# Substitutions in a minibinder against a bacterial monooxygenase

A histidine stands on a helical stretch of this bacterial monooxygenase, with an aspartate and small hydrophobic residues nearby and arginines farther out. This mixed surface is the target for a 90-residue helical minibinder.

Target sequence: MTRRVRVLVWHADLGAPEELLETYHQVSRKMAGTAGLLGNELLRSTTEPGTYVLISEWESLAAFRAWDVSDGHLVTVPLRRFRDPRRPGRPFDICEVDAAY

Starting binder: MEIVLRFLEWVERYVREGADLPPSPEEDAEYIEHHKEVNALRKAARAAGEDRLAELLEEFLRLARRIFDLGQPEALEALRRQYEAVRRAA

Co-folded model of the target and the binder:
């Protein structure tokens, strides 16, 4: 059974939340049409000020891995400066959807 | 193989010199160039039917991304081991 994948990446706004949001929009427009990408969202934490989670959803782990190694992932490099440096050990997670309603 | 070693050495310097800080535009550009060079080797290996080498280069690229793009410098030892596997298969 092929399961959908959600990839979570923590970001910090570095005191510039408007720059993070604009960068997210520019990257997401370039991601449009990526094979296997079902969508993405930028979530703002309500309990940890300045923290955001970018969640993307993929048709399968294989689709995400093909993109991850491709030159296509390089469009996301401008977001790298916002990766959350305060979250050692787990700045991201790659999860299969094990159950959903 | 010099291209893959140069990327490994670049990642080692990146980790040593401040992987816990936001990267500069220059570091972003350097990462992009190194990735493209190694990925071109992966594609060439695949086109030549060297599937094992292509798979090893693919994993090398994933580990380098974990270090630079995802902020996981602890993956550096795995990247070094992956380089050795690539070198042996080349």
């Amino acid at each position: 059974m092929t399961r959908r994948v959600r990839v979570l990446v923590w970001h910090a706004d570095l005191g510039a939340p408007e720059e993070l949001l604009e960068t997210y929009h520019q990257v997401s427009r370039k991601m449009a049409g990526t094979a296997g990408l079902l969508g993405n969202e930028l979530l703002r934490s309500t309990t940890e000020p300045g923290t955001y989670v970018l969640i993307s959803e993929w048709e399968s782990l294989a689709a995400f891995r093909a993109w991850d190694v491709s030159d296509g992932h390089l469009v996301t490099v401008p977001l790298r400066r916002f990766r959350d440096p305060r979250r050692p050990g787990r700045p991201f997670d790659i999860c299969e959807v094990d159950a959903a309603y | 193989m010099e291209i893959v070693l140069r990327f490994l050495e670049w990642v080692e310097r990146y980790v040593r010199e401040g992987a816990d800080l936001p990267p500069s535009p220059e570091e972003d550009a350097e990462y992009i160039e190194h990735h493209k060079e190694v990925n071109a080797l992966r594609k060439a290996a695949r086109a030549a039917g060297e599937d094992r080498l292509a798979e090893l280069l693919e994993e090398f690229l994933r580990l380098a991304r974990r270090i630079f793009d995802l902020g996981q410098p602890e993956a550096l030892e795995a990247l070094r081991r992956q380089y050795e596997a690539v070198r042996r298969a080349a």

The structures are predicted, and every verdict on binding is computed from them rather than measured.

The histidine is target His73. At the start, the binder's second helix lies against it and the neighboring Asp71, Leu74 and Val77, while the third helix reaches from target Val69 to Arg83 and Phe92. Each design makes one substitution in the parent, the best design up to that point, and is compared with it.

## H35T

H35T is predicted to diminish binding. In the parent, binder His35 hydrogen-bonds to target Asp71 and the backbone of Val69 and Ser70, and rests against His73 and Leu74. With threonine, the binder has no reliably predicted placement. The short, branched side chain probably cannot span the polar groups that the imidazole reaches, and the parent stays.

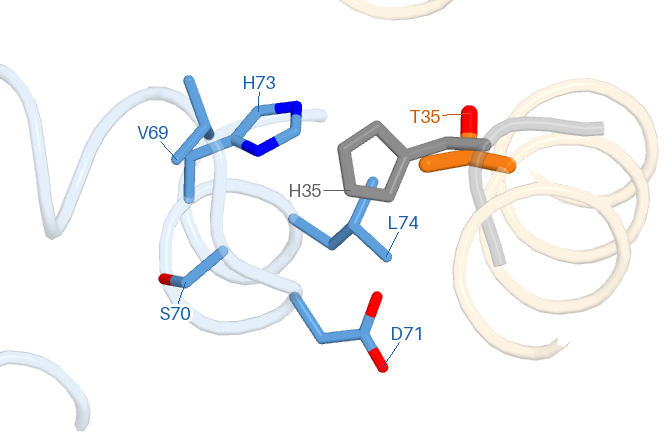
H35T is shown with target Val69, Ser70, Asp71, His73 and Leu74, with the old side chain gray, the new one orange and target residues blue. The close-ups each come from a single predicted structure, whose polar contacts are dashed; the discussion ignores those that don't recur across predictions.

## H35D

The prediction for H35D is severely damaging. Again the binder's position is uncertain, so no new contacts can be assigned. Aspartate is also shorter than histidine, and it would bring a negative charge toward target Asp71 and nearby backbone carbonyls. That may be why it fares worse than threonine. His35 is kept.

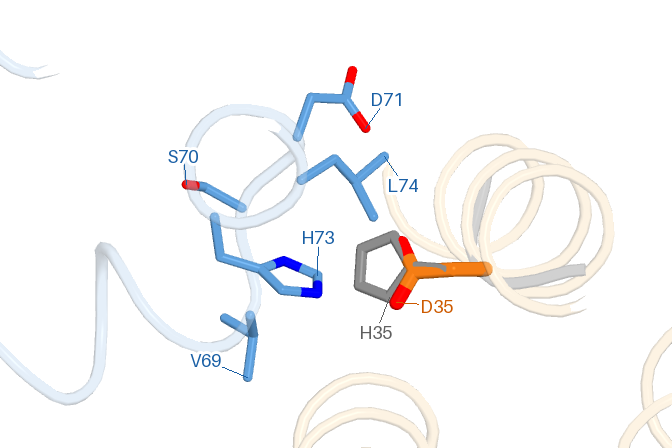
H35D is shown beside target Val69, Ser70, Asp71, His73 and Leu74.

## L21I

L21I is predicted to be harmless, with no real gain. Binder residue 21 lies in a loop and makes no lasting contact with the target as either leucine or isoleucine. Exchanging these isomers gives the interface little to respond to, and the parent is unchanged.

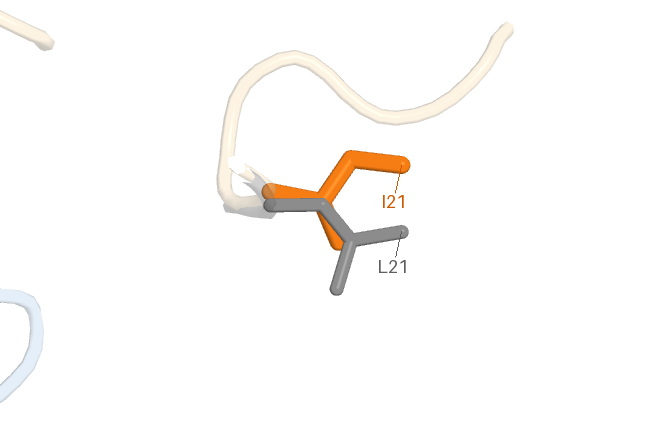
L21I is shown with no target residue near enough to draw.

## L61F

L61F is predicted to destabilize the complex. Binder Leu61, on the third helix, lies against target Val69, and so does phenylalanine. The differences appear nearby: binder Tyr31 loses its hydrogen bond to target His73, and binder His35 loses its bonds to the Val69 and Ser70 backbone. Binder Arg65 gains a bond to His73, apparently too little compensation. The larger ring may nudge the helices out of their fit, so leucine remains.

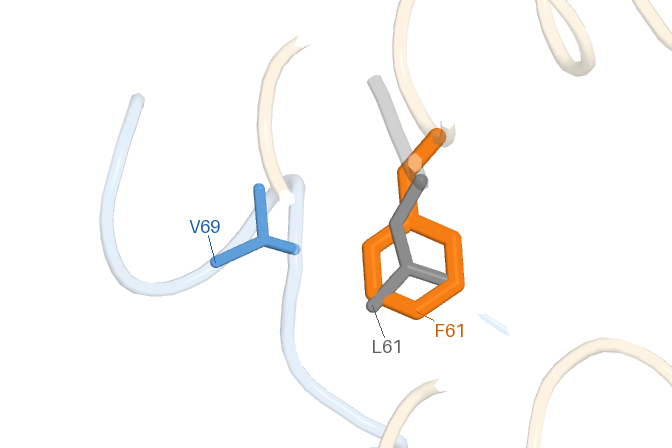
L61F is shown next to target Val69.

## E27T

E27T is predicted to be advantageous. Binder Glu27, on the second helix, has no consistent target contact, and threonine only grazes target Arg80. Meanwhile binder Ile32 loses its contact with target Val77, and binder Lys43 its salt bridge to target Asp71. These changes do not explain the gain. E27T is carried forward in the new parent.

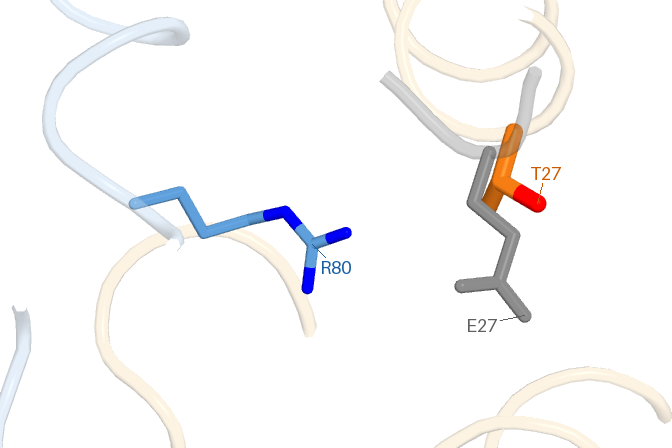
E27T is shown near target Arg80.

## D28R

D28R is predicted to be very harmful. In this parent, binder Asp28 sits against target Val77 and forms a salt bridge with Arg80. With arginine, no dependable arrangement of the complex emerges. The substitution replaces a compact counter-charge with a long cation facing another cation, so both repulsion and crowding are plausible causes. Asp28 stays.

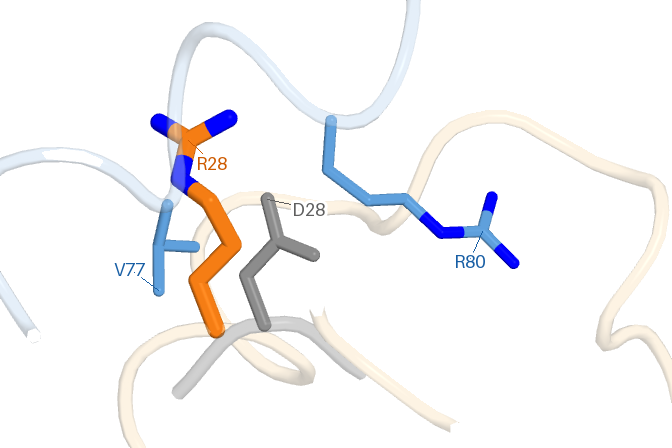
D28R is shown with target Val77 and Arg80.

## L70Y

L70Y is predicted to be tolerated, leaving the design about level with the parent. Binder Leu70 contacts target Phe92, and tyrosine extends that contact to Val9 and Arg83. Binder Lys43 regains its salt bridge to target Asp71, and binder Arg65 bonds to the backbone of target Asp68. However, binder His35 loses its packing against target Val69 and Asp71 and its bond to the Ser70 backbone. Gains and losses seem to cancel, and tyrosine is not adopted.

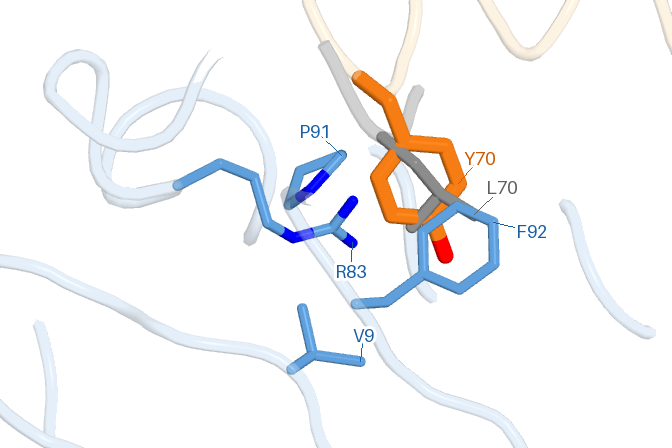
L70Y is shown among target Val9, Arg83, Pro91 and Phe92.

## Y31F

Binding is predicted to diminish with Y31F. Binder Tyr31 hydrogen-bonds to target His73 and lays its ring against His73, Leu74 and Val77. Phenylalanine lacks the hydroxyl needed for that bond and only brushes Leu74 and Val77. Binder His35 also loses its bonds to the target backbone, and added contacts from binder Ile32, Lys43 and Arg65 do not make up the difference. The hydroxyl probably helps seat the ring, and tyrosine is retained.

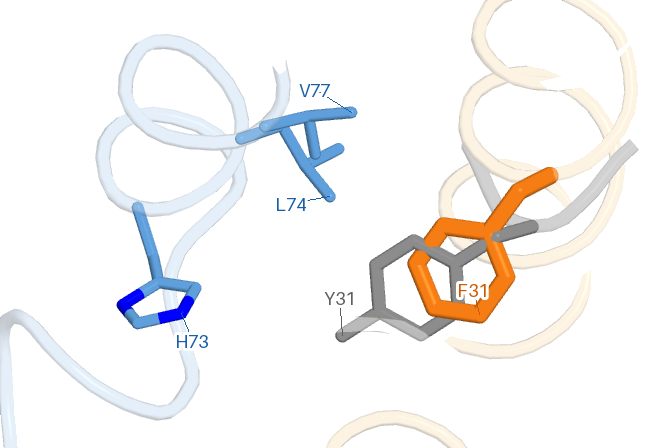
Y31F is shown against target His73, Leu74 and Val77.

## R62A

R62A is predicted to be damaging. Binder Arg62 lies close to target Arg65, which looks electrostatically unfavorable, but it also packs against that residue and forms a salt bridge with target Asp68. Alanine gives up all of this, and binder Gln72 loses a hydrogen bond to the backbone of target Gly89. The salt bridge and packing seem to be worth more than the repulsion costs, so Arg62 stays.

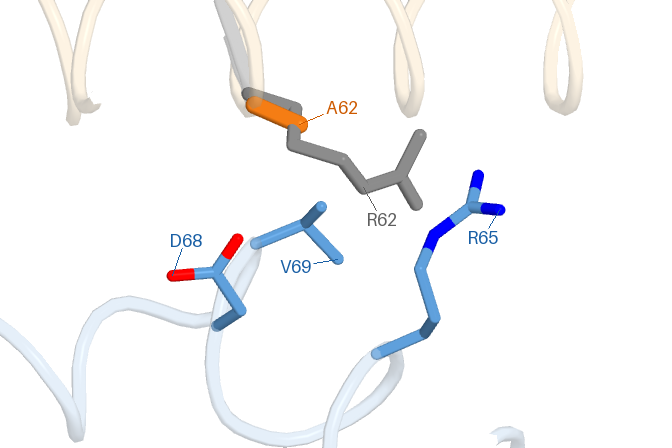
R62A is shown with target Arg65, Asp68 and Val69.

## E74L

E74L is predicted to leave stability essentially unchanged. Binder Glu74, on the fourth helix, makes only glancing contact with target Gly89. Leucine has no persistent contact, and binder Gln72 comes away from target Pro91. The glutamate appears dispensable, but leucine offers no advantage and is not kept.

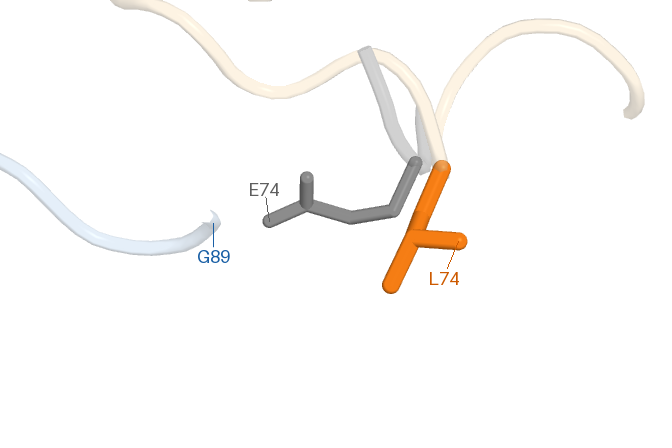
E74L is shown near target Gly89.

## D28F

D28F is predicted to destabilize the complex severely. As with arginine here, the binder has no trustworthy placement. Phenylalanine might seem a good neighbor for target Val77, but it cannot replace the salt bridge to Arg80. Since a neutral residue also fares badly, repulsion alone is an unlikely explanation at this position. Both replacements remove the carboxylate and add bulk, and these designs cannot separate the effects. The parent keeps its aspartate.

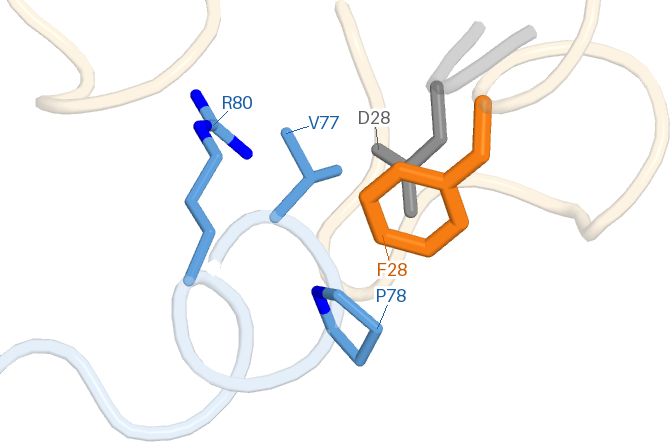
D28F is shown beside target Val77, Pro78 and Arg80.

## Y31H

For Y31H, the predicted effect is strongly harmful. Histidine can form hydrogen bonds, but here it makes none to target His73 and scarcely reaches Leu74 and Val77. Binder His35 loses its bond to target Asp71, and binder Gln72 loses its contacts with target Gly89 and Pro91. The smaller, more polar ring probably supplies neither tyrosine's reach nor its hydrophobic surface. Tyr31 remains.

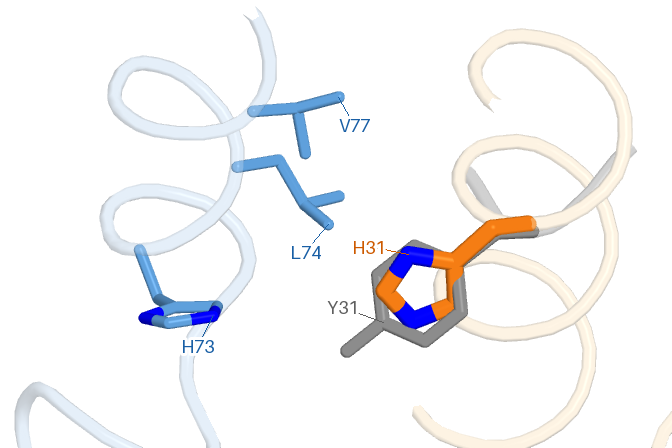
Y31H is shown with target His73, Leu74 and Val77.

## E74A

E74A is predicted to boost binding. The faint contact of binder Glu74 with target Gly89 disappears, and alanine makes no stable contact of its own, so the interface offers no clear explanation. Removing the charge is unlikely to be the whole story, because leucine does that without benefit. A small, helix-favoring residue may simply suit the binder's fold here. E74A joins E27T in the parent.

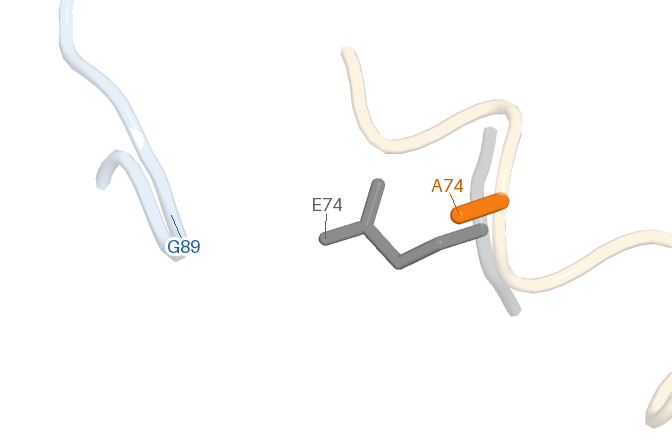
E74A is shown near target Gly89.

## P23Q

P23Q is predicted to be tolerated, without improvement. Binder Pro23, in the loop before the second helix, rests against target Arg80 and Arg81, and glutamine does the same. This contact does not seem to require the proline ring. The parent stands.

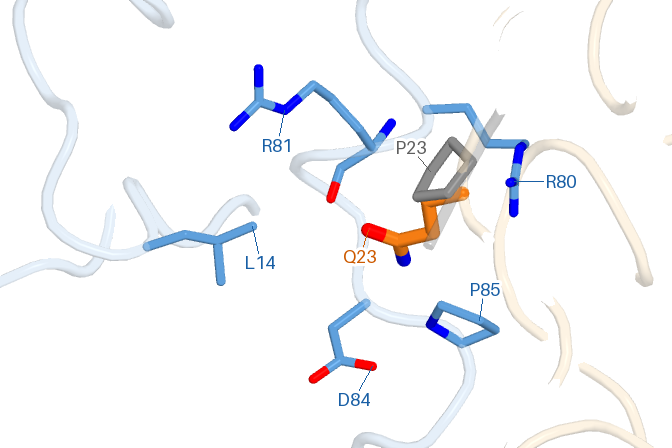
P23Q is shown with target Leu14, Arg80, Arg81, Asp84 and Pro85.

## D69L

D69L is predicted to stabilize the complex substantially. Binder Asp69 forms a salt bridge and a backbone hydrogen bond with target Arg83. Leucine gives these up and instead nestles against target Val77 and Arg80. Along the same helix, binder Glu59 gains a salt bridge to target Arg65, and binder Arg62 packs against target Asp68. On the other side of the ledger, binder Arg66 approaches the like charge of target Arg65, and binder Tyr14 loses its hydrogen bond to target Arg80.

The likely benefit is hydrophobic. Leucine can cover the valine and the aliphatic stem of the arginine, whereas a salt bridge must compete with water and may contribute little. D69L is carried forward.

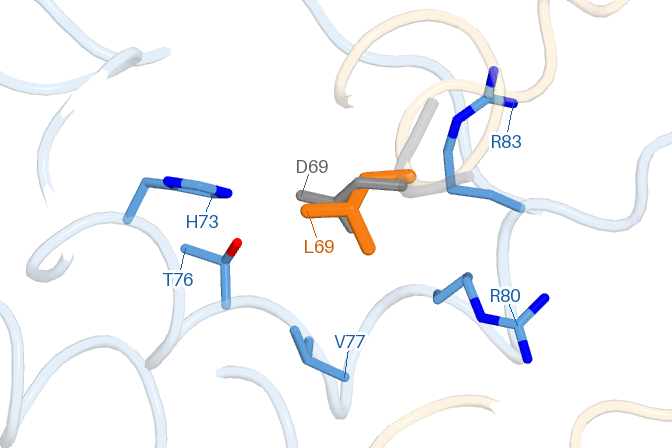
D69L is shown among target His73, Thr76, Val77, Arg80 and Arg83.

## K36R

K36R is predicted to be harmless but no more helpful than the parent's lysine. Both side chains lie against target Leu74, presumably through their aliphatic segments. The salt bridge from binder Glu59 to target Arg65 disappears with little apparent cost. Lys36 is retained.

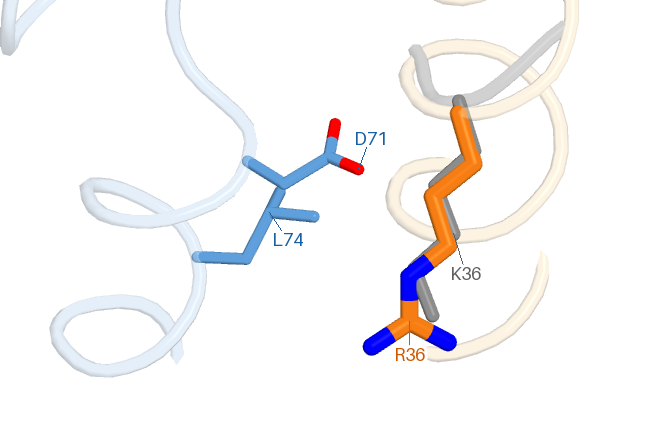
K36R is shown beside target Asp71 and Leu74.

## H35T

H35T, now made in the E27T/D69L/E74A parent, is predicted to be damaging. This time the contacts can be read. Threonine touches only target Leu74, giving up histidine's hydrogen bonds to Asp71 and the Val69 and Ser70 backbone, along with its packing against Asp71 and His73. Binder Tyr31 also stops packing against target His73, and binder Leu70 leaves target Val9. This supports the idea that threonine is too short for the polar network, and His35 stays.

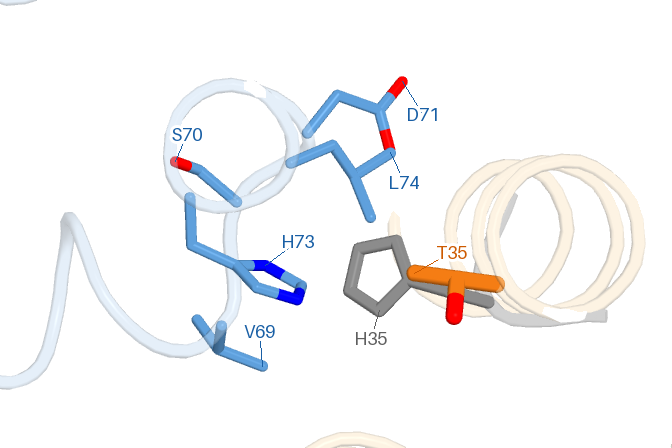
H35T is shown with target Val69, Ser70, Asp71, His73 and Leu74.

## Y31I

Y31I is predicted to diminish binding sharply. Isoleucine contacts target Val77 and Arg80, but abandons tyrosine's contacts with His73 and Leu74. Binder His35 loses its hydrogen bonds as well. New bonds from binder Thr27 to target Arg80 and from binder Arg65 to the backbone of target Asp68 do not compensate. Every replacement of Tyr31 disturbs His35, which suggests that these residues, a helical turn apart, work together. The substitution is not kept.

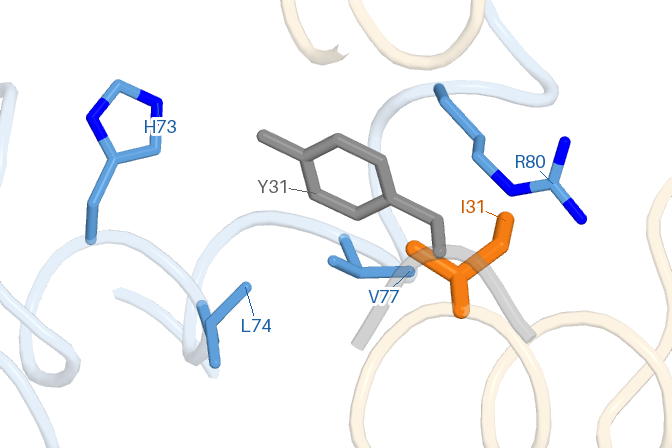
Y31I is shown against target His73, Leu74, Val77 and Arg80.

## The final design

The best design is E27T/D69L/E74A. It is predicted to bind much more favorably than the starting binder, and its interface is modelled with confidence.

Final binder: MEIVLRFLEWVERYVREGADLPPSPETDAEYIEHHKEVNALRKAARAAGEDRLAELLEEFLRLARRIFLLGQPAALEALRRQYEAVRRAA

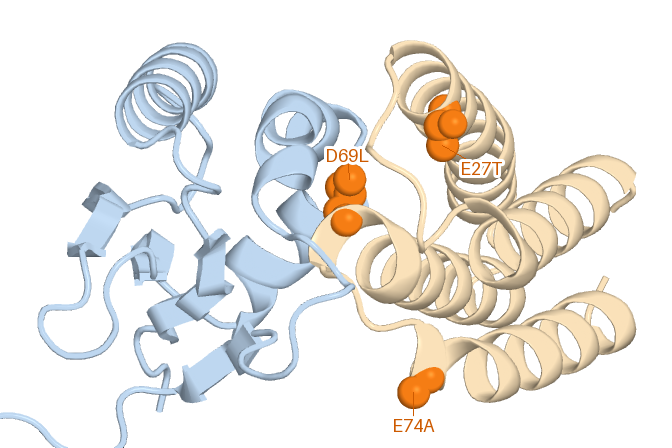
The final complex is shown with the target pale blue, the binder pale orange and the side chains that differ from the start as orange spheres.

## What this target wants

The predictions favor a closely fitted polar center on the binder's second helix. Position 35 prefers histidine, which reaches target Asp71 and the Val69 and Ser70 backbone. Position 31 prefers tyrosine, with its hydroxyl at target His73 and its ring over Leu74 and Val77. Position 28 prefers the compact, acidic aspartate facing target Arg80.

On the third helix, they favor leucine at 69 against target Val77 and Arg80, even at the price of a salt bridge. They also favor leucine over phenylalanine at 61, beside target Val69, and arginine at 62, paired with target Asp68. Threonine at 27 and alanine at 74 are predicted to help for reasons the contacts leave open, while binder positions 21, 23, 36 and 70 accept the alternatives tried.

The changes to avoid, by these predictions, are shortening binder residue 35, giving up the tyrosine at 31, exchanging Asp28 for a bulky residue, and trimming Arg62 merely because a like charge is near. New contacts elsewhere are not expected to pay for disturbing the hydrogen bonds around target Asp71 and His73.